Antibody Fv variants against a bacterial DUF951 domain-containing protein

The target, a bacterial DUF951 domain-containing protein: MGILPVQVGDYVMLRKPHACGENRWQVVRLGADVGLVCARCQRRILMPRDEFDRRLRRRLPEERQEGETSGD

The starting Fv: VH: QVQLVQSGAEVKKPGASVKVSCKASGYTSTEYFIHWVRQAPGQGLEWMGYIIIIPNHKNYHQNFKDRVTMTRDTSISTAYMELSRLRSDDTAVYYCARDPLFTEISGFFDPWGQGTTVTVSS VL: DIVMSQSPSSLSASVGDRVTITCKSSQSITREDDGKNVLAWYQQKPGKSPKLLIYWASSRLSGVPDRFSGSGSGTDFTLTISSLQPEDFATYYCQQSGNLTTFGQGTKLEIK

In silico complex, binder last:
């Protein structure tokens, strides 16, 4: 199986970077729409799932938050 | 109506830490950022950073990166801001504010908490 | 950081006056992809939390009197109060949120 499911919290790259030059996005909503927040500038976008699937370039290895308290 | 209610005033000595809480009431959604903004006496507003609840994503202003920690407990709808190694110029009112994630006002702050006065003196 | 510079720092005016406050950003805060101006105006009365008045440079939040209006694009923005009322005595802040968040230094509006 070559398809990996995207999950809330994953970082992804889209086919084009946006104006701030960053191309890493964190997935913050999944459903009929996909919500993304830019890793650098917190630009937020919401797009239909089919558009997301077209624009998705790759999923990145999961990045960990700094050593925050557990139990969030 | 949605409200943000903050913890009470704090008096601290230099070198201590303070942890301010911000409880959201009237919310059924987790799709928002909580921003923290402080205001020293007679001064303007200074943005400190934000946290989003799900996923646990944060971003801090460069001036606070090494001293601030923002967390959340989703079970009680409460966000926290902790500032360590306090000094006298950290004396300020600390506000939390909501930035709703995918609404018309996204990127802007409504509502604000009532503010928490933190006084740092020897 | 995008620097937000407000002018004037303080202003004295009479009830009924038209008041204009300006905010200038160190770089454009008009988004290239949709043309939206990522700028808000807040009112803060002494001892109280700030209140959002204007978002996207010119959109008035529900419940804000229509004497408040915002305009501008790129780097130059204004807040206008068309007929000053006694309850408008406050400090006003602009805010950009195009690259993190930066506030202007504030404009204190005093009643003569």
């Amino acid at each position: 199986m070559g398809i990996l499911p995207v999950q809330v919290g994953d970082y992804v790259m889209l086919r084009k970077p946006h104006a701030c030059g960053e191309n890493r996005w964190q997935v913050v909503r999944l459903g009929a729409d996909v919500g993304l927040v830019c890793a650098r500038c917190q630009r937020r976008i919401l797009m239909p799932r089919d558009e997301f699937d077209r624009r998705l370039r790759r999923r990145l290895p999961e990045e960990r938050q700094e050593g925050e308290t557990s139990g969030d | 109506q949605v409200q943000l209610v903050q913890s009470g005033a704090e008096v601290k000595k230099p070198g201590a830490s303070v942890k301010v809480s911000c409880k959201a009431s009237g919310y059924t959604s987790t799709e928002y950022f909580i921003h923290w903004v402080r205001q020293a006496p007679g001064q303007g507003l200074e943005w400190m950073g934000y946290i989003i609840i799900i996923p646990n994503h944060k971003n801090y202003h460069q001036n606070f990166k090494d001293r601030v920690t923002m967390t959340r407990d989703t079970s009680i709808s409460t966000a926290y801001m902790e500032l360590s190694r306090l000094r006298s110029d950290d004396t300020a009112v600390y506000y939390c504010a909501r930035d709703p994630l995918f609404t018309e006002i996204s990127g802007f702050f409504d509502p604000w908490g009532q503010g928490t006065t933190v006084t740092v003196s020897s | 950081d995008i620097v937000m510079s407000q002018s004037p720092s303080s202003l004295s005016a009479s009830v009924g006056d038209r008041v204009t406050i300006t905010c200038k950003s160190s770089q454009s805060i008009t988004r290239e992809d949709d043309g939206k101006n990522v700028l808000a105006w807040y009112q803060q009365k002494p001892g109280k939390s700030p209140k959002l008045l204007i978002y996207w440079a010119s959109s008035r939040l529900s419940g804000v009197p229509d004497r408040f209006s915002g305009s501008g694009s790129g780097t130059d923005f204004t807040l206008t109060i068309s007929s000053l009322q006694p309850e408008d005595f406050a400090t006003y802040y602009c805010q950009q949120s195009g690259n993190l968040t930066t506030f202007g230094q504030g404009t204190k509006l005093e009643i003569k």

HC and LC mark the antibody's heavy and light chains, each numbered sequentially. All structures and binding outcomes here are computational estimates, and none has been measured.

The site lies mostly on the target's strands. Target Val28, Gly35, Val37 and Leu46 offer a nonpolar surface, Arg29, Arg43 and Arg44 supply positive charge, and Gln26 and Gln42 can form hydrogen bonds. Each candidate is made from, and compared with, the best design so far, called the incumbent.

Candidate 1 combines HC L101Q and F102V in CDR-H3. HC Leu101 rests against target Arg44, while HC Phe102 covers target Val28, Arg29, Gly35 and Leu46. Predicted affinity decreases sharply, and the starting design stays. The model finds no reliable binding pose. Lost nonpolar contact is a plausible cause, though the two mutations cannot be separated.

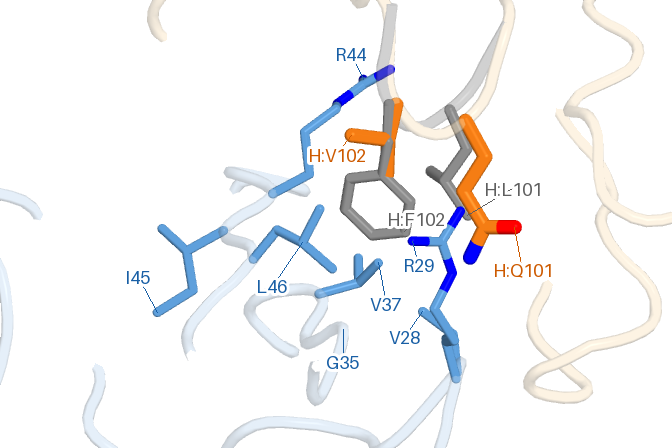
HC F102V and L101Q overlaid on the incumbent's pose near target Val28, Arg44 and Leu46, with old side chains gray, new ones orange and target residues blue. These views use one predicted model apiece and draw its polar contacts as dashes; some don't hold up in repeat predictions, and the text doesn't count them.

Candidate 2 changes CDR-H1 with HC E31R and F33L. HC Glu31 forms a salt bridge with target Arg29, and HC Phe33 lies against target Val37 and Arg44. This is a much poorer predicted binder, and its placement is uncertain. The charge reversal would put arginine beside arginine, and leucine lacks the flat ring face, so either could contribute.

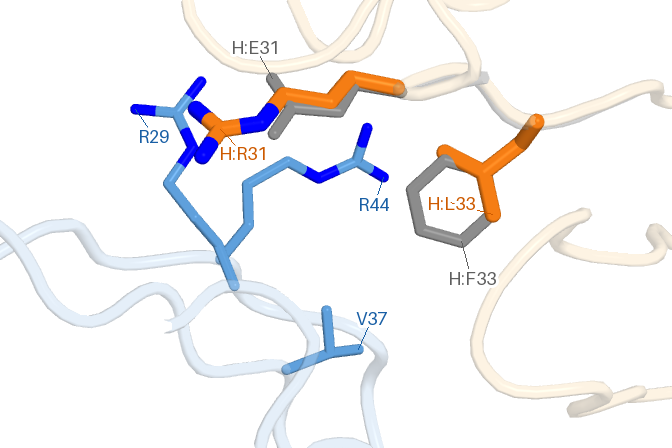
HC E31R and F33L overlaid on the incumbent's pose, with target Arg29, Val37 and Arg44.

Candidate 3 pairs HC F102D with LC R31F. HC Phe102 occupies the nonpolar patch, and LC Arg31, in CDR-L1, touches target Arg43 despite their like charges. By the model, the candidate is far less likely to bind. No dependable pose emerges. Burying aspartate probably costs more than any relief from removing the repulsion.

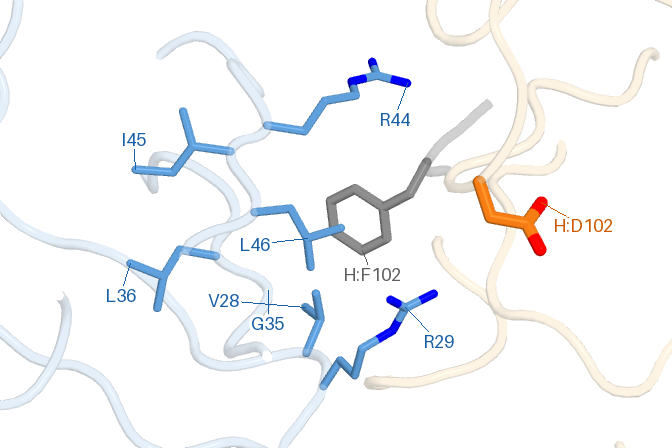
HC F102D overlaid on the incumbent's pose, with target Val28, Arg29, Gly35 and Leu46.

Candidate 4 carries HC K58T alone, replacing a CDR-H2 lysine that leans on Glu68 in a target loop. The predicted effect is strongly negative. The model cannot place the antibody with confidence. Losing a positive charge near glutamate may matter in this background, but that contact hardly explains so large a drop.

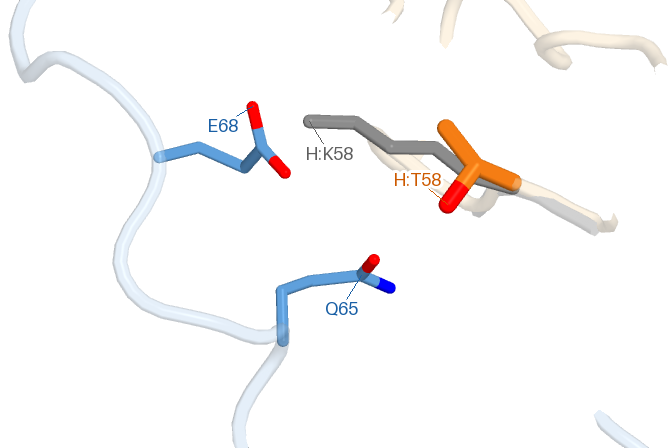
HC K58T overlaid on the incumbent's pose, with target Gln65 and Glu68.

Candidate 5 makes HC F33Y and F102L, altering the ring beside target Val37 and Arg44 and the ring over target Val28 and Leu46. Predicted affinity decreases greatly, leaving no trustworthy pose. Both mutations look conservative, but a hydroxyl needs room and a polar partner, and leucine is shaped differently from phenylalanine. Either might spoil a close fit.

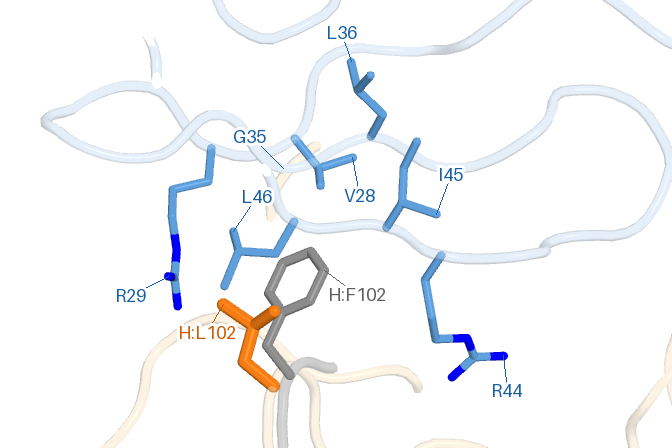
HC F102L overlaid on the incumbent's pose, with target Val28, Gly35 and Leu46.

Candidate 6 has HC F33V and N56T. HC Phe33 contacts target Val37 and Arg44, whereas HC Asn56, in CDR-H2, only grazes target Asp72. The result is a far poorer predicted binder with no settled placement. The lost ring is the likelier cause given its contacts, although this pair does not isolate it.

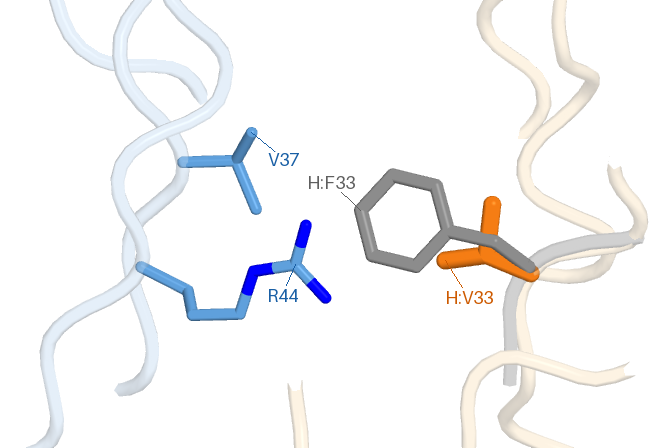
HC F33V overlaid on the incumbent's pose, with target Val37 and Arg44.

Candidate 7 introduces HC D99R and S106A in CDR-H3. Both original residues engage target Arg44, the aspartate by a salt bridge and the serine by a hydrogen bond. The model rates binding as much less likely. The new contacts are uncertain, but the target arginine would presumably lose these polar partners and face a positive charge.

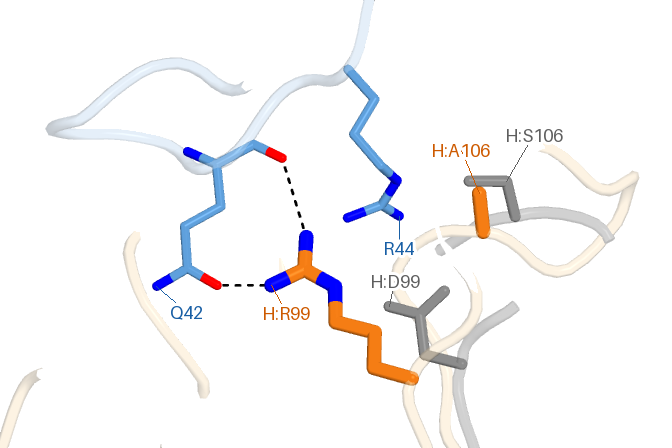
HC D99R and S106A, with target Gln42 and Arg44.

Candidate 8 is HC N59L, at a CDR-H2 asparagine that brushes target Ala39 and Arg40. The predicted effect is large and negative, with no reliable pose. Such light contacts do not explain it. The polar amide may help support the local antibody structure.

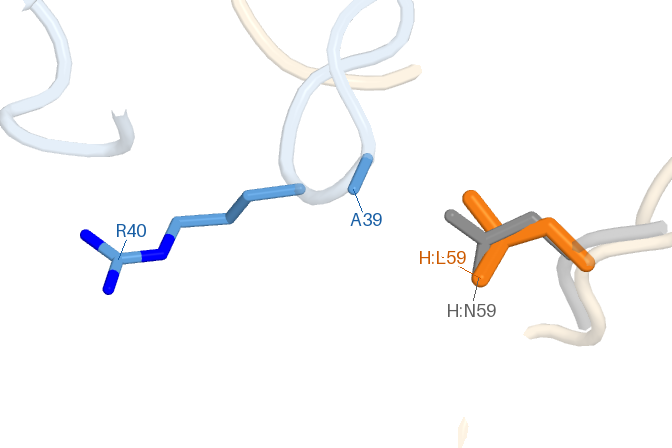
HC N59L overlaid on the incumbent's pose, with target Ala39 and Arg40.

Candidate 9 combines HC D99Y and LC R31Y, replacing the aspartate paired with target Arg44 and the arginine beside target Arg43. Predicted affinity decreases, and the binding geometry is unresolved. A reasonable reading is that the lost salt bridge outweighs any easing of repulsion.

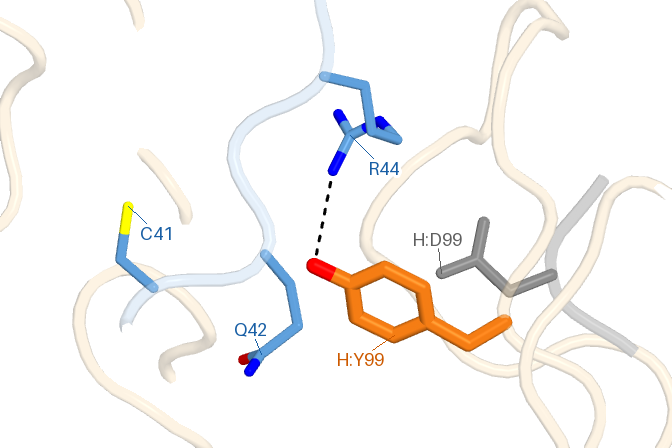
HC D99Y, with target Cys41, Gln42 and Arg44.

Candidate 10 makes HC F33E alone, replacing the ring against target Val37 and Arg44 with an acid. It is a poorer predicted binder, so the starting design is still the incumbent. There is no convincing pose to inspect. Glutamate could in principle pair with the arginine, but this position seems to prefer a nonpolar ring.

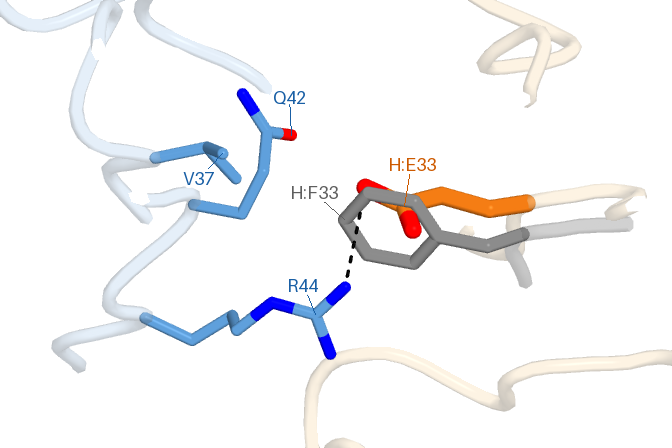
HC F33E, with target Val37, Gln42 and Arg44.

Candidate 11 is HC S106D, at the serine that hydrogen-bonds to target Arg44. Predicted affinity increases, and this becomes the incumbent. HC Asp106 lies against that arginine and forms a salt bridge with it. The gain probably comes from adding a complementary charge where a small polar side chain already reaches the guanidinium group.

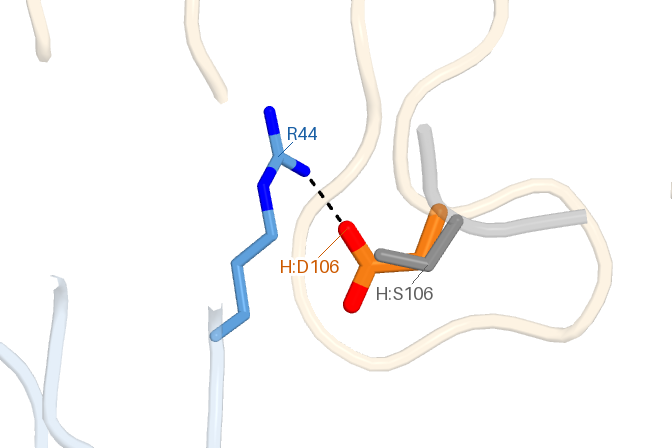
HC S106D, with target Arg44.

Candidate 12 carries HC F102E. In the incumbent, HC Phe102 touches target Val28, Arg29, Gly35, Arg44, Ile45 and Leu46. By the model, this candidate is far less likely to bind, and it is dropped. It has no dependable pose. Despite the arginines nearby, the patch appears to need a large hydrophobic group, and a carboxylate would shed water there at considerable cost.

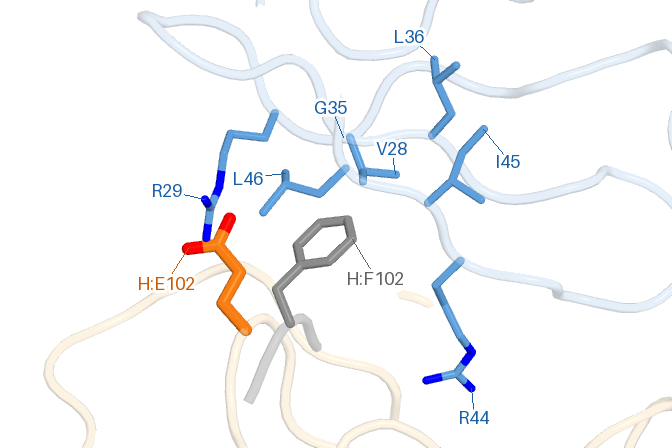
HC F102E overlaid on the incumbent's pose, with target Val28, Arg29, Arg44 and Leu46.

Candidate 13 joins HC Y50S in CDR-H2 with LC G98L in CDR-L3. HC Tyr50 rests on target Gln42, and LC Gly98 just reaches target Cys41. The predicted effect is positive, and both mutations carry forward. HC Ser50 and HC Asn59 now hydrogen-bond to target Gln42, while LC Leu98 still only skims the cysteine. HC Phe33 gains contact with target Gln42, and HC Ile52 with target Val28. In exchange, HC Leu101 leaves target Arg44, and LC Leu100 loses its backbone hydrogen bond to target Gln42. Removing the bulky tyrosine may let neighbors settle around the glutamine, but neither mutation can take sole credit.

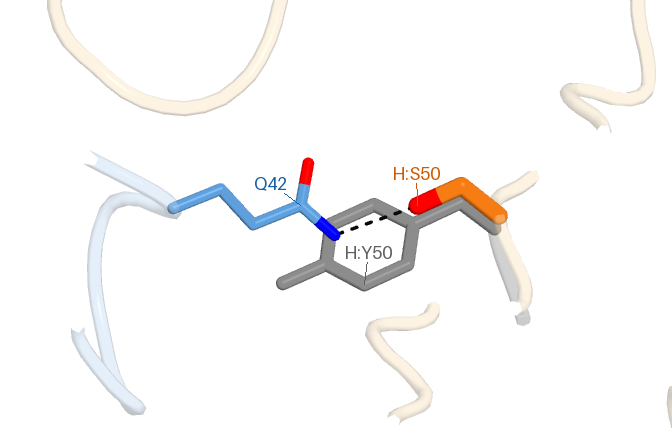
HC Y50S, with target Gln42.

Candidate 14 makes HC K58N, at the lysine lying against target Glu68. Predicted affinity is essentially unchanged, so the incumbent stays. The asparagine makes no persistent target contact, and HC His57 loses its hydrogen bond to target Gln26. Neither interaction seems essential in this background.

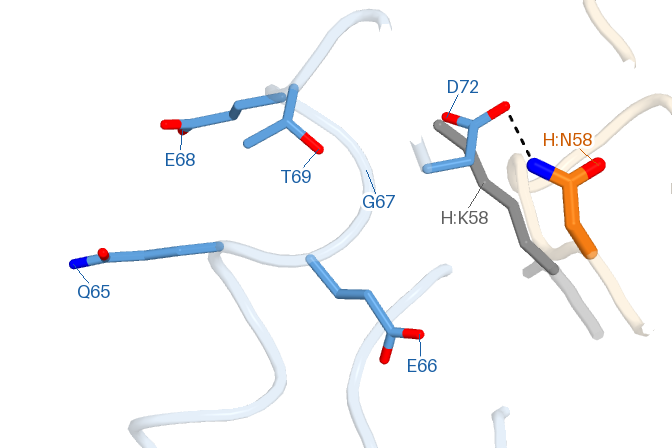
HC K58N, with target Gln65, Gly67, Glu68 and Asp72.

Candidate 15 applies HC K58T to the current incumbent, again replacing the lysine beside target Glu68. The predicted effect is about neutral, and the mutation is not kept. HC Thr58 grazes target Ser70. HC His57 trades target Gln26 for contact with target Tyr11 and a hydrogen bond to the backbone of target Ala39, while HC Phe102 loses touch with target Ile45. The contrast with candidate 4 suggests that the intervening mutations make the interface less dependent on this lysine.

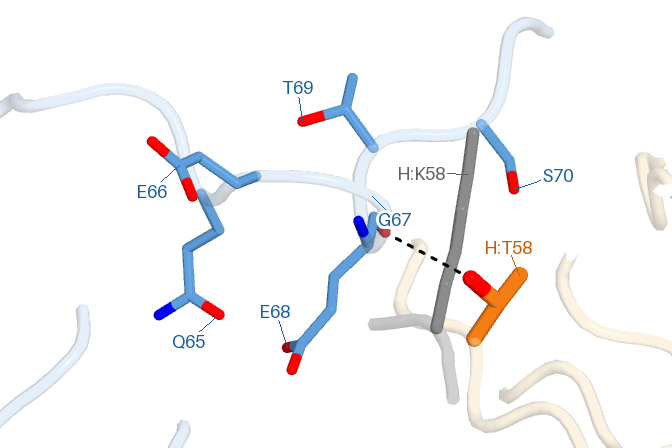
HC K58T, with target Gln65, Glu68 and Ser70.

Candidate 16 changes CDR-H2 with HC P55T and N56F. HC Pro55 sits against target Val8, Gly9, Gln26 and Val28, and HC Asn56 touches and hydrogen-bonds to target Glu68. This is a better predicted binder and becomes the incumbent. HC Thr55 keeps the proline's contacts except target Val8 and adds a hydrogen bond to target Gln26, while HC Phe56 lies along target Glu68. New packing joins HC Glu31 to target Arg29, HC Ile52 to target Val37, and HC Ile54 to target Val8. HC His57 releases target Gln26, and HC Lys58 releases target Glu68. Freed of proline's constraint, the loop may fit more closely, though the added ring could also be responsible.

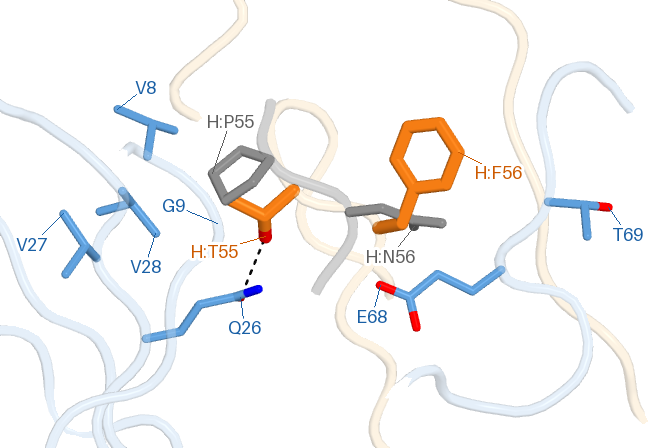
HC P55T and N56F, with target Val8, Gly9, Gln26, Val28 and Glu68.

Candidate 17 is HC D106Y, at the aspartate that touches and forms a salt bridge with target Arg44. Predicted affinity decreases, so the aspartate stays. Tyrosine still contacts the arginine but cannot pair with its charge. HC Leu101 shifts from target Arg44 to Val28, and HC Phe102 loses target Ile45. Together with candidate 11, this suggests that charge matters more than bulk here.

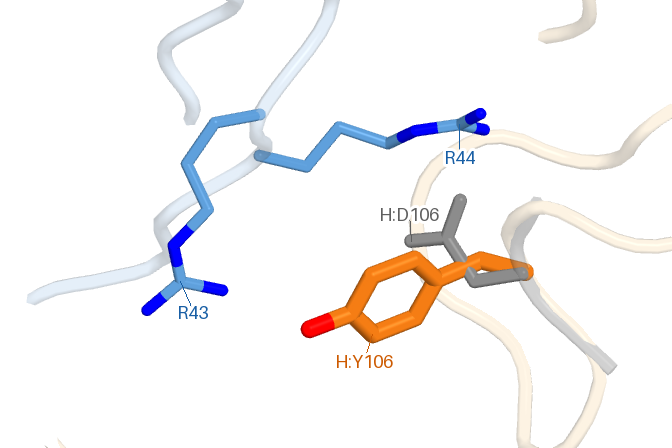
HC D106Y, with target Arg43 and Arg44.

Candidate 18 combines HC I54V and F102S. HC Ile54 contacts target Val8, and HC Phe102 spans the patch around target Val28, Gly35 and Leu46. The model finds it much less likely to bind, and the incumbent stands. HC Val54 only brushes target Val8 and Val28, and HC Ser102 has no lasting contact. HC Leu101 picks up target Val28, but HC Asp106 loses its salt bridge to target Arg44. The missing ring is the likelier cause, in line with candidate 12, though trimming the isoleucine may contribute.

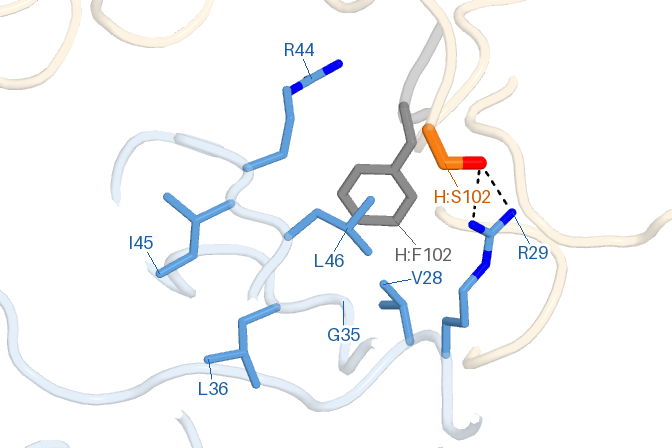
HC F102S, with target Val28, Gly35, Arg44 and Leu46.

The best design overall is candidate 16, a far better predicted binder than the start, with a confidently modelled interface. It carries HC Y50S, P55T, N56F and S106D, plus LC G98L.

Its sequence: VH: QVQLVQSGAEVKKPGASVKVSCKASGYTSTEYFIHWVRQAPGQGLEWMGSIIIITFHKNYHQNFKDRVTMTRDTSISTAYMELSRLRSDDTAVYYCARDPLFTEIDGFFDPWGQGTTVTVSS VL: DIVMSQSPSSLSASVGDRVTITCKSSQSITREDDGKNVLAWYQQKPGKSPKLLIYWASSRLSGVPDRFSGSGSGTDFTLTISSLQPEDFATYYCQQSLNLTTFGQGTKLEIK

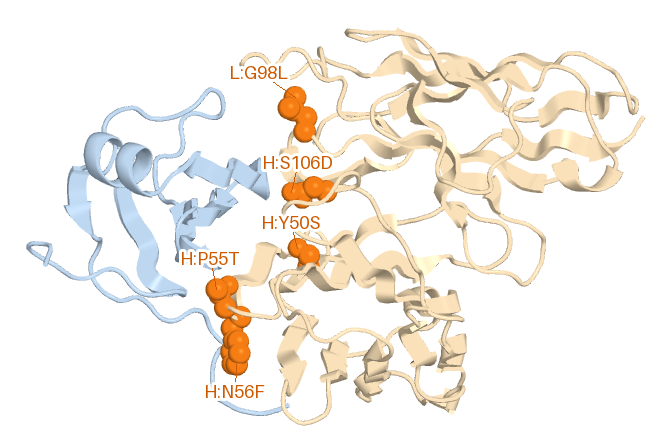
The whole final complex, with the target pale blue, the antibody pale orange and side chains that differ from the start as orange spheres.

For this target, the predictions favor phenylalanine at HC 102, over the nonpolar patch, and at HC 33, against target Gln42 and Arg44. Every candidate replacing either ring has lower predicted affinity, although only the glutamate replacements are tested alone. They also favor acids that meet the target's arginines directly, most clearly HC Asp106 at target Arg44. HC Asp99 shares that arginine, HC Glu31 pairs with target Arg29, and LC Asp33 pairs with target Arg43, but their individual contributions are not isolated.

Around the target's glutamines, the preferred model uses small polar side chains: HC Ser50 and Asn59 at target Gln42, and HC Thr55 at target Gln26. HC Ile52 and Ile54 cover nearby target valines, while the need for HC Lys58 depends on the background. The predictions argue against replacing the two key rings with acids or smaller groups, putting positive charge where acids meet the arginines, or swapping HC Asn59 for leucine.